Interviewer: The target is Cas2, a CRISPR-associated endoribonuclease from the TACK group; the chain shown may be one domain of it.

Target: MQYILVYDVSEDDVRNKLRRLLEDYGAKRIQYSAFTAELEEPQLMEIMQKAERLLRGVNGSLIAIPVCSKDESKRISIGRRMEETTVF

Starting binder: GPKFKLEIVAVGNIIVLEIEAKGRKFPFVLEVHEDGSPTMLLESPRASPETKAYAHRVAARLEAILKSQ

Structure prediction before any mutation:
Amino acid sequence: MQYILVYDVSEDDVRNKLRRLLEDYGAKRIQYSAFTAELEEPQLMEIMQKAERLLRGVNGSLIAIPVCSKDESKRISIGRRMEETTVF
Amino acid sequence: GPKFKLEIVAVGNIIVLEIEAKGRKFPFVLEVHEDGSPTMLLESPRASPETKAYAHRVAARLEAILKSQ
């Protein structure tokens, strides 16, 4: 099953460990703190358990969001910088 | 340089916003529903109130774009 994995962590060393953890399970980076991965439920459980240990005692989180494989095939990646002075 | 830098990536009905403010990057995650409305699934708790406000303005602009399709 396809997942998007997103972490939000202040500590650089913990963030690097989370990145390495996700990459060890074959996750592909799509943003600085966001990854996609094809995982079975046991693999996802292992990731979340290991991440919990890494996040113990620090201000941070990891979330996993399931994505239908059909919807993943319609993926669009947009890299853009917007000027701060642009008023909506 | 600009106060905020924005990168947007979409995977299926999920949109990930990466907002950079003062050299730090903060994730925000939106789920887009069938009617084109986005819901904030993740709002970086580390982001300043100003950065969160910017993320919500981006979400509103994305909603307008999505509903115009």
């Amino acid at each position: 099953m396809q997942y998007i994995l997103v972490y939000d962590v202040s500590e650089d060393d913990v963030r690097n460990k989370l990145r390495r953890l996700l990459e060890d399970y074959g996750a592909k980076r799509i943003q600085y703190s966001a990854f996609t991965a094809e995982l079975e439920e046991p693999q996802l459980m292992e990731i979340m358990q290991k991440a919990e240990r890494l996040l113990r005692g620090v201000n941070g989180s990891l979330i996993a969001i399931p994505v239908c494989s059909k919807d993943e095939s319609k993926r669009i990646s947009i890299g853009r910088r917007m000027e701060e002075t642009t008023v909506f | 340089g600009p106060k905020f830098k924005l990168e947007i990536v979409a995977v299926g009905n999920i949109i990930v916003l990466e907002i950079e403010a003062k050299g730090r990057k903060f994730p925000f995650v939106l789920e887009v529903h069938e009617d084109g409305s986005p819901t904030m699934l993740l709002e970086s708790p580390r982001a300043s109130p100003e950065t969160k406000a910017y993320a919500h303005r981006v979400a509103a602009r994305l909603e307008a774009i999505l509903k115009s399709q």

Designer: Nothing here is measured in a laboratory; the structures and the effects on binding are all computed predictions.

Interviewer: Take V29A first. Is it predicted to make the binder bind the target better?

Designer: Val29 is on the binder's third strand, packed against the target's Val6, and alanine is smaller. The prediction is no real change, so the best design so far keeps Val29. Ala29 only grazes the target's Ile65, but the binder's Val16 now packs on Ile4, which perhaps makes up for the lost contact.

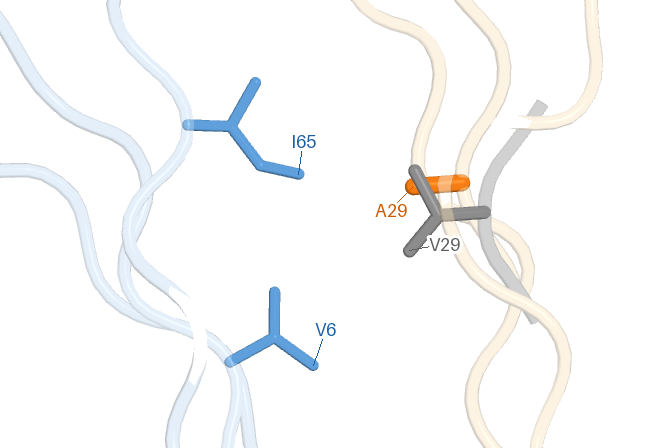
V29A in close-up, with the old side chain in gray, the new one in orange, and the target's Val6 and Ile65 in blue. Throughout, dashed lines are the polar contacts of just the one model drawn; the text counts only contacts that most of the models share.

Interviewer: What does I8T do to the interaction?

Designer: Ile8, on the binder's first strand, lies at the edge of the contact, just reaching the target's Gln31 and Ile78. Threonine is smaller and partly polar. The replacement is predicted to tighten the interaction, and Thr8 is carried forward. Its own contacts are still light, now with Gln31, Gly79 and Glu83, so they don't really explain the gain.

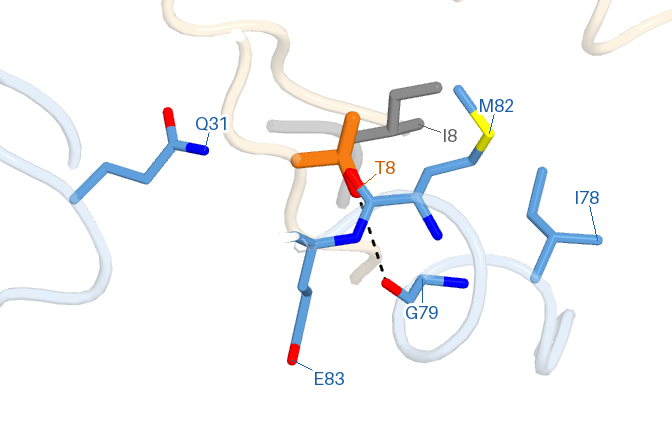
I8T in close-up, near the target's Gln31, Ile78, Gly79, Met82 and Glu83.

Interviewer: The next mutant combines E7T, E18D and P27K. Worth it?

Designer: All three sit on binder strands facing the target. Glu7 makes a backbone hydrogen bond to Gln31, Glu18's side chain bonds to the backbone of Tyr32, and Pro27 packs on Val6 and Asp8. Probably not worth it: binding is predicted to fall, and none of the three is kept. Thr7 keeps its backbone bond. Lys27 gains plenty, packing on Val6, Asp8, Tyr32 and Ser33 and hydrogen bonding to Asp8, Gln31 and Tyr32. Asp18, though, loses the Tyr32 bond and packs on Gln31 instead, perhaps because its side chain is shorter. The trial can't say which replacement does the harm.

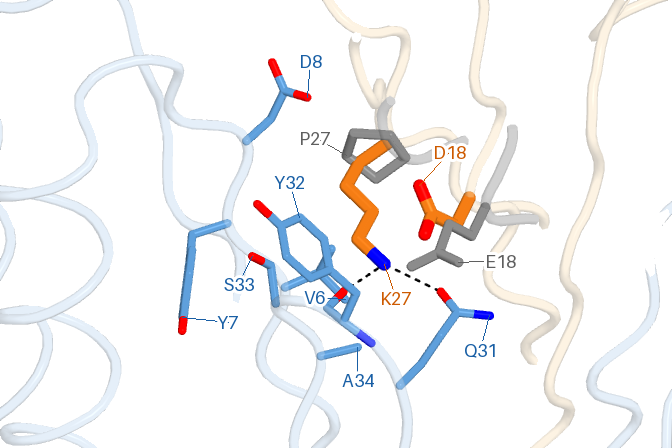
P27K and E18D in close-up, with the target's Val6, Tyr7, Asp8, Gln31, Tyr32, Ser33 and Ala34.

Interviewer: Does Y54L weaken the predicted binding?

Designer: Tyr54 is on the binder's helix, where its ring packs on the target's Phe88. Leucine is greasy but not aromatic. Yes, the model expects weaker binding, so Tyr54 stays. Leu54 finds no steady contact, the binder shifts, and the binder's Leu62 lets go of Ile78. Glu18 picks up a bond to the backbone of Ser33, but that doesn't appear to compensate. Losing an aromatic partner for Phe88 is a likely reason.

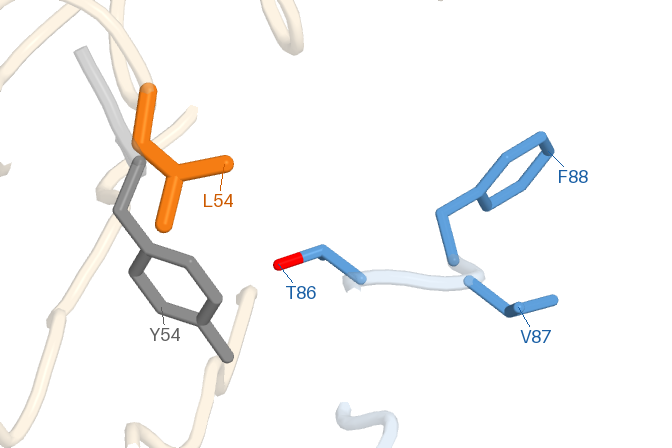
Y54L in close-up, beside the target's Thr86, Val87 and Phe88.

Interviewer: And A10L: is a gain in binding predicted with it?

Designer: Ala10 is a small residue on the first strand that only brushes the target's Ile76. Leucine adds bulk there. No, binding is predicted to get worse, and Ala10 stays. Leu10 does gain contacts, packing on Lys74 and Ile76 with a backbone bond to Lys74. But the binder shifts, its Val32 loses Ile76, and its Lys5 ends up near Arg81, a like charge. The extra bulk probably costs more than it brings.

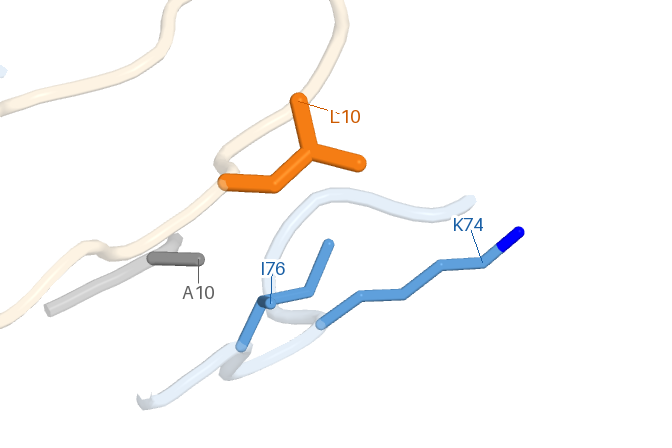
A10L in close-up, with the target's Lys74 and Ile76.

Interviewer: Say what E18F does to the interaction.

Designer: Glu18, on the second strand, hydrogen bonds to the backbone of the target's Tyr32. Phenylalanine swaps that charged group for a large nonpolar ring. The interaction is predicted to loosen, so Glu18 stays. Phe18 packs on Gln31, Tyr32 and Ala34, and Glu7's side chain finds new bonds to Gln31 and Tyr32. In exchange, Glu7 and Val16 lose their backbone bonds to Gln31, and Val9 loses its packing there. The ring seems to disturb the pairing around Gln31.

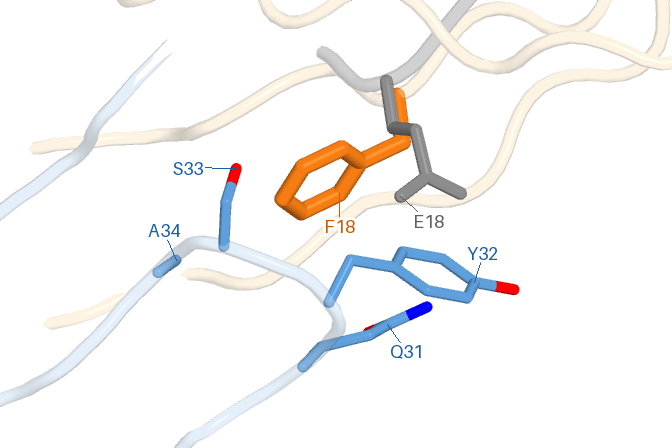
E18F in close-up, with the target's Gln31, Tyr32, Ser33 and Ala34.

Interviewer: V16L together with G36K. Worth trying?

Designer: Val16, on the second strand, packs on the target's Gln31 and makes a backbone bond to it. Gly36, on the fourth strand, has no steady contact. Probably, yes: a gain in binding is predicted, and both replacements are carried forward. Leu16 keeps the backbone bond and now packs on Ile4 and Ile30 as well as Gln31, while Lys36 still touches nothing steadily. The longer greasy side chain is the likelier source of the gain, though neither replacement is tested alone.

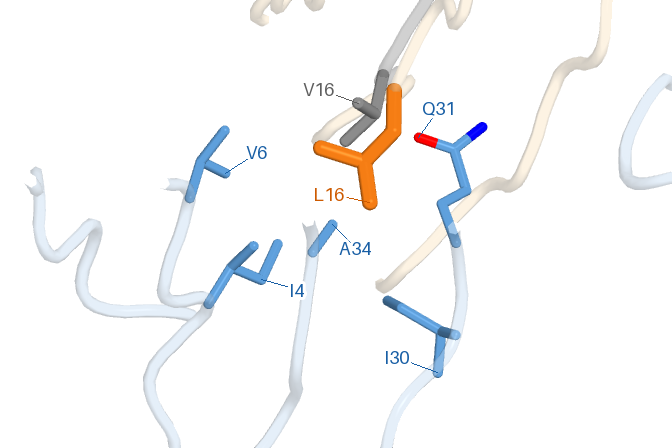
V16L in close-up, among the target's Ile4, Val6, Ile30, Gln31 and Ala34.

Interviewer: Back to position 18 with E18M. Does it weaken the predicted binding?

Designer: Glu18 still holds the backbone of Tyr32 by a hydrogen bond. Methionine is similar in length but uncharged and nonpolar. Yes, and by a wide margin in the prediction; Glu18 stays. Met18 packs on Gln31 and Tyr32, but the bond is gone, and the binder's Leu41 loses its contact with Ile65. Greasy contact doesn't seem to replace the polar one here.

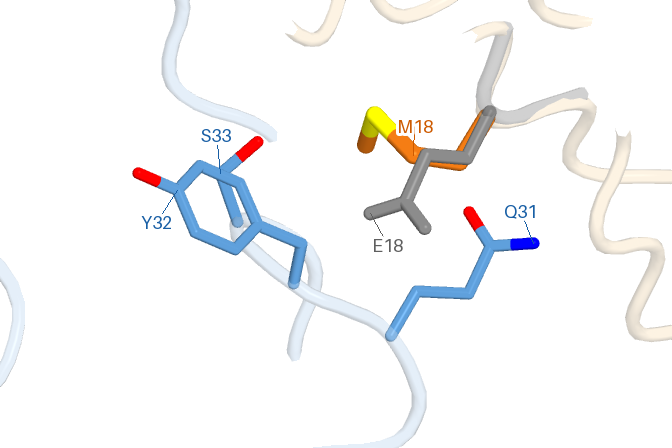
E18M in close-up, with the target's Gln31, Tyr32 and Ser33.

Interviewer: Now P2Q, V32L and R46H together. Is stronger binding predicted?

Designer: Pro2, near the start of the chain, grazes the target's Thr85 and Val87. Val32, on the third strand, packs on Ile76. Arg46, in a loop, packs on Asp8, Val9 and Ser10 and forms a salt bridge with Asp8. No: binding is predicted to be much worse, and all three replacements are dropped. Gln2 gains a backbone bond with Val87, but Leu32 has no steady contact, and His46 packs on Asn59 instead. Losing the charge pair with Asp8 is a plausible cause, though the three changes can't be separated.

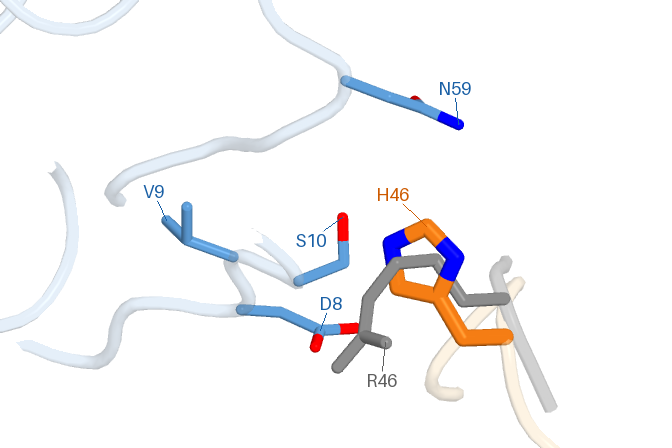
R46H in close-up, with the target's Asp8, Val9, Ser10 and Asn59.

Interviewer: What do V11I and L16I do to the interaction as a pair?

Designer: Val11, on the first strand, packs on the target's Ile4 and Val67. Leu16 packs on Ile4, Ile30 and Gln31 and makes its backbone bond to Gln31. Both become isoleucine. The pair is predicted to loosen the interaction, so neither is kept. Ile11 holds its contacts and adds Arg75, but Ile16 touches only Gln31 and Ala34, and its backbone bond is gone. The binder shifts, and Thr8 loses a bond to the backbone of Gly79. Isoleucine's different shape may fit less well at position 16, but the pair isn't split.

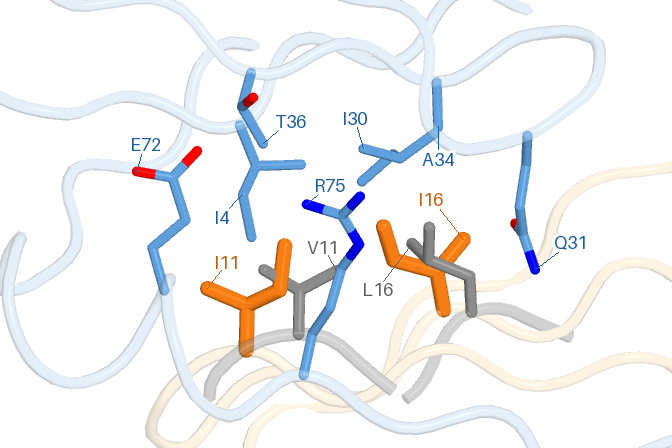
V11I and L16I in close-up, with the target's Ile4, Ile30, Gln31, Ala34, Thr36, Glu72 and Arg75.

Interviewer: S44R puts a positive charge near Asp8. Worth it?

Designer: Ser44, in the loop after the fourth strand, hydrogen bonds to the target's Asp8. Arginine is much larger and carries the opposite charge to Asp8. Probably not; binding is predicted to fall, and Ser44 stays. Arg44 only skims Asp8 and Asn59, with no salt bridge. Arg46 now packs on Asn59, and Leu42 loses Val6. The small serine seems to suit this spot better than a long side chain.

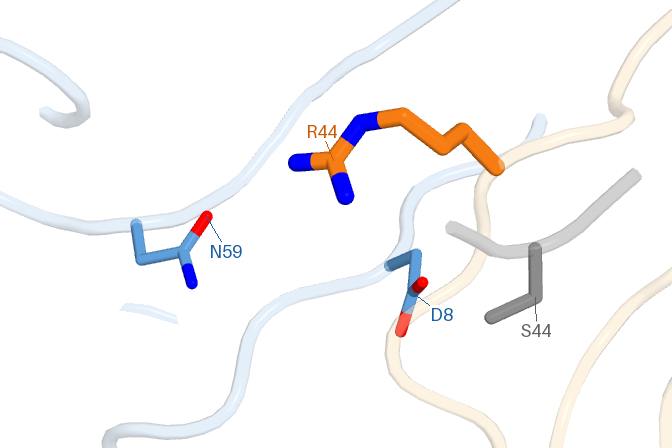
S44R in close-up, with the target's Asp8 and Asn59.

Interviewer: Does R61L weaken the predicted binding?

Designer: Arg61 is on the helix, and its long side chain packs on the target's Phe88. Leucine is shorter and has no charge. Yes, weaker binding is predicted, and Arg61 stays. Leu61 has no steady contact, the binder shifts, and Thr8 loses its bond to Gly79. Leucine may simply be too short to cover Phe88.

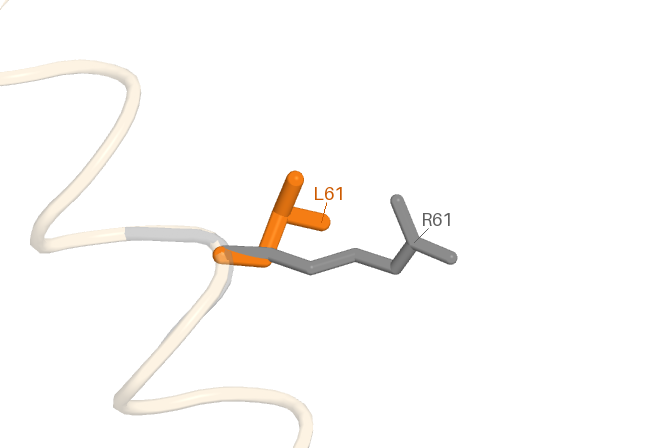
R61L in close-up, with the old binder laid onto the new pose and no target residue close enough to be drawn.

Interviewer: V11M, V32T and L42I go in together next. Is a gain in binding predicted?

Designer: Val11 packs on the target's Ile4 and Val67, Val32 on Ile76, and Leu42, on the fourth strand, on Val6 and Ile63. No, worse binding is predicted, and none is carried forward. Met11 trades Val67 for Thr36, Thr32 has no steady contact, and Ile42 keeps Ile63 but not Val6. The binder shifts, and Leu16 loses its backbone bond, though Pro27 gains Ser33. Less greasy contact overall is a likely reason, with no way to share out the blame.

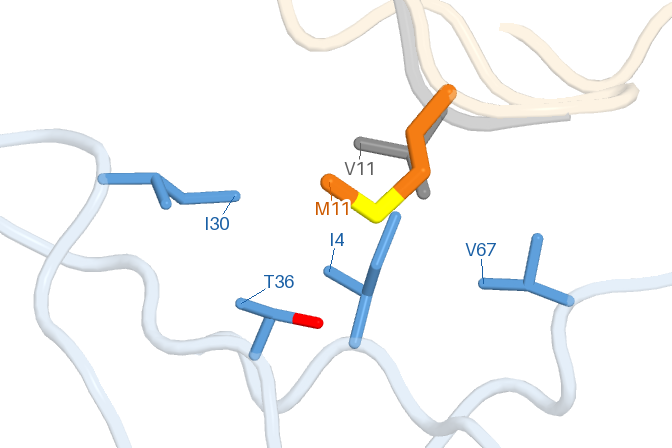
V11M in close-up, with the old binder laid onto the new pose and the target's Ile4, Ile30, Thr36 and Val67.

Interviewer: Then V11F alone. What happens to the interaction?

Designer: Val11 is a compact side chain against Ile4 and Val67, and phenylalanine is far bulkier. The interaction is predicted to loosen, so Val11 stays. Yet Phe11 touches more of the target: Ile4, Ile30, Thr36, Val67 and Glu72. Glu18 also packs on Gln31 and Tyr32, while Leu41 loses Ile65. The extra contact isn't predicted to help; perhaps the ring is too large for the space.

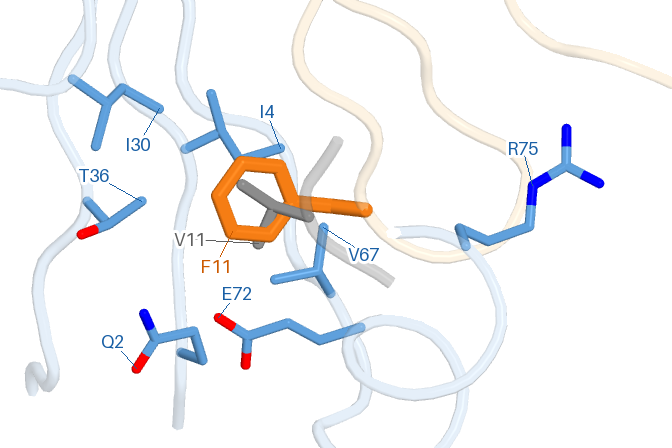
V11F in close-up, with the target's Gln2, Ile4, Ile30, Thr36, Val67, Glu72 and Arg75.

Interviewer: E18Y brings a ring with a polar end. Worth it?

Designer: It takes the place of Glu18 and its bond to the backbone of Tyr32. Tyrosine can hydrogen bond, but it is bulky and normally uncharged. Probably not: a large drop in binding is predicted, and Glu18 stays. The model doesn't settle on a reliable placement for this mutant, so there are no contacts to interpret. Size and lost charge are both possible reasons.

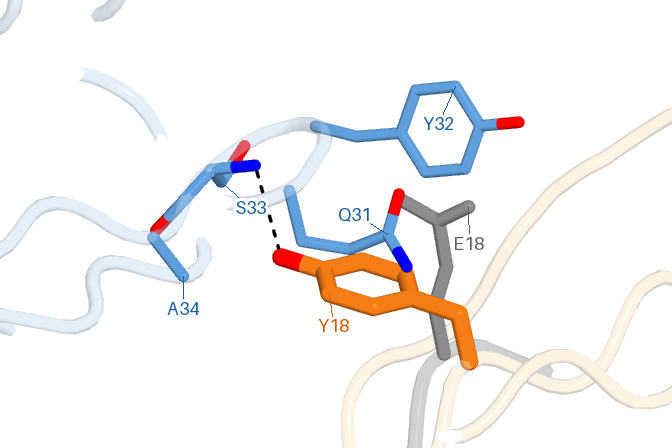
E18Y in close-up, with the target's Gln31, Tyr32, Ser33 and Ala34.

Interviewer: Does P45A weaken the predicted binding?

Designer: Pro45 sits in the loop between Ser44 and Arg46 and only grazes the target's Asp8. No, it is predicted to strengthen binding, and by a large margin, so Ala45 is carried forward. Ala45 makes a backbone hydrogen bond to Asp8, and Thr8 gains one to the backbone of Ile78. Proline lacks the backbone hydrogen that other residues can use for such bonds, which likely explains the new one at Asp8.

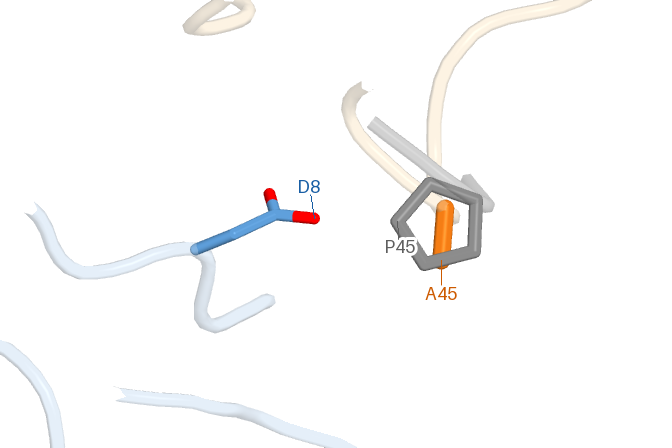
P45A in close-up, beside the target's Asp8.

Interviewer: L16F with R46Y. Does the model expect tighter binding?

Designer: Leu16 packs on the target's Ile4 and Ile30 and keeps its backbone bond to Gln31. Arg46 has its salt bridge with Asp8 and packs on Val9 and Ser10. Both become aromatic. No, much worse binding is predicted, and both originals stay. Again the model gives no placement to trust, so contacts can't explain the result. Tyrosine can't supply arginine's positive charge, which may matter, but the two changes aren't separated.

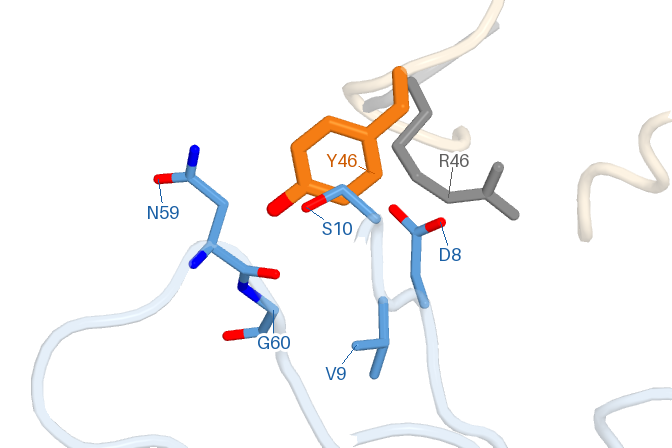
R46Y in close-up, with the target's Asp8, Val9, Ser10, Asn59 and Gly60.

Interviewer: What do L42I and S44R do together?

Designer: Leu42 packs on the target's Val6 and Ile63, and Ser44 hydrogen bonds to Asp8. The interaction is predicted to loosen greatly, and neither replacement is kept. Ile42 holds both contacts, and this time Arg44 does form a salt bridge with Asp8. Leu16 also packs on Gln31. But Ala45 loses its backbone bond to Asp8, so the arginine may gain its charge pair at that bond's expense.

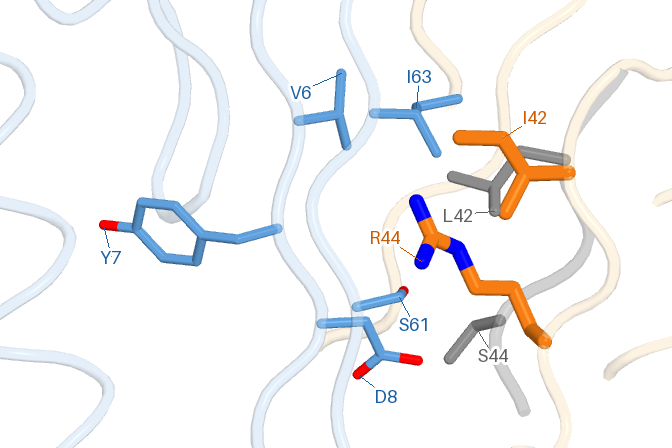
L42I and S44R in close-up, with the target's Val6, Tyr7, Asp8, Ser61 and Ile63.

Interviewer: Next, A21V, E31R and L42F. Worth it?

Designer: Ala21 and Glu31, on the second and third strands, have no steady contact with the target. Leu42 packs on Val6 and Ile63. Probably, yes: a gain in binding is predicted, and all three are carried forward. Phe42 keeps both contacts and adds Asp8, while Val21 and Arg31 still touch nothing steadily. Pro27 gains Ser33 and Arg57 gains Phe88, against the loss of Leu6 on Met82, Thr8's bond to Ile78 and Leu16's backbone bond. Phe42's larger greasy surface is a reasonable explanation, but the trial doesn't isolate it.

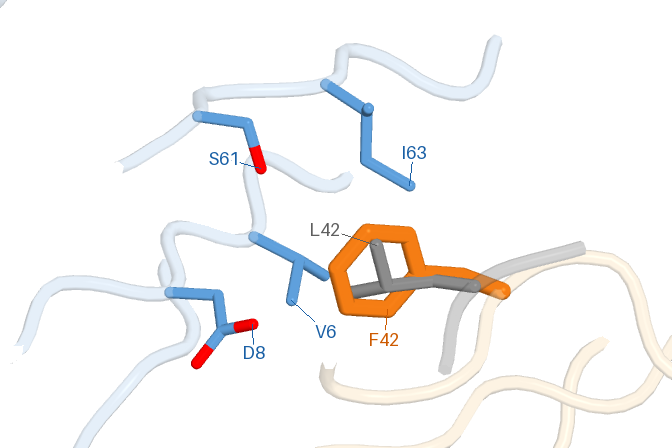
L42F in close-up, with the target's Val6, Asp8, Ser61 and Ile63.

Interviewer: Where does that leave the design?

Designer: This mutant is the overall best, with predicted binding far better than the start. It carries I8T, V16L, G36K, P45A, A21V, E31R and L42F.

Final design: GPKFKLETVAVGNIILLEIEVKGRKFPFVLRVHEDKSPTMLFESARASPETKAYAHRVAARLEAILKSQ

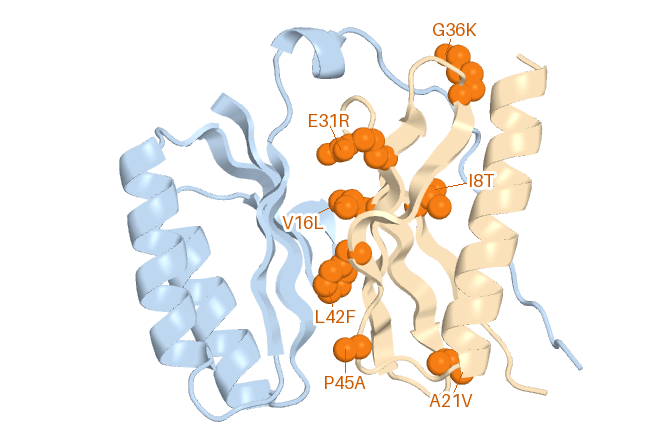
The whole final complex, with the target in pale blue, the binder in pale orange, and the side chains that differ from the start as orange spheres.

Interviewer: So what does this target want from a binder?

Designer: The predictions favor greasy side chains of the right size over the target's Ile4, Val6, Ile30 and Ile63. Valine suits position 11: phenylalanine alone is predicted to be worse, and isoleucine and methionine do no better in combinations. Leucine looks best at 16 and phenylalanine at 42, though both arrive with other changes. Position 29 tolerates alanine, and position 10 should stay small.

Around Asp8, they favor a small serine at 44, a residue other than proline at 45 so the backbone can bond, and arginine at 46 for its charge, though that last point rests on combined changes. At 18, keep glutamate for Tyr32's backbone; phenylalanine, methionine and tyrosine are each predicted to be worse, and aspartate appears only in a weaker combination. On the helix, keep Tyr54 and Arg61 against Phe88. Threonine at 8 is favored, for reasons the contacts leave unclear.

What to avoid, on these predictions, is bulk added just to touch more of the target, and any new contact that costs an existing hydrogen bond or shifts the whole binder.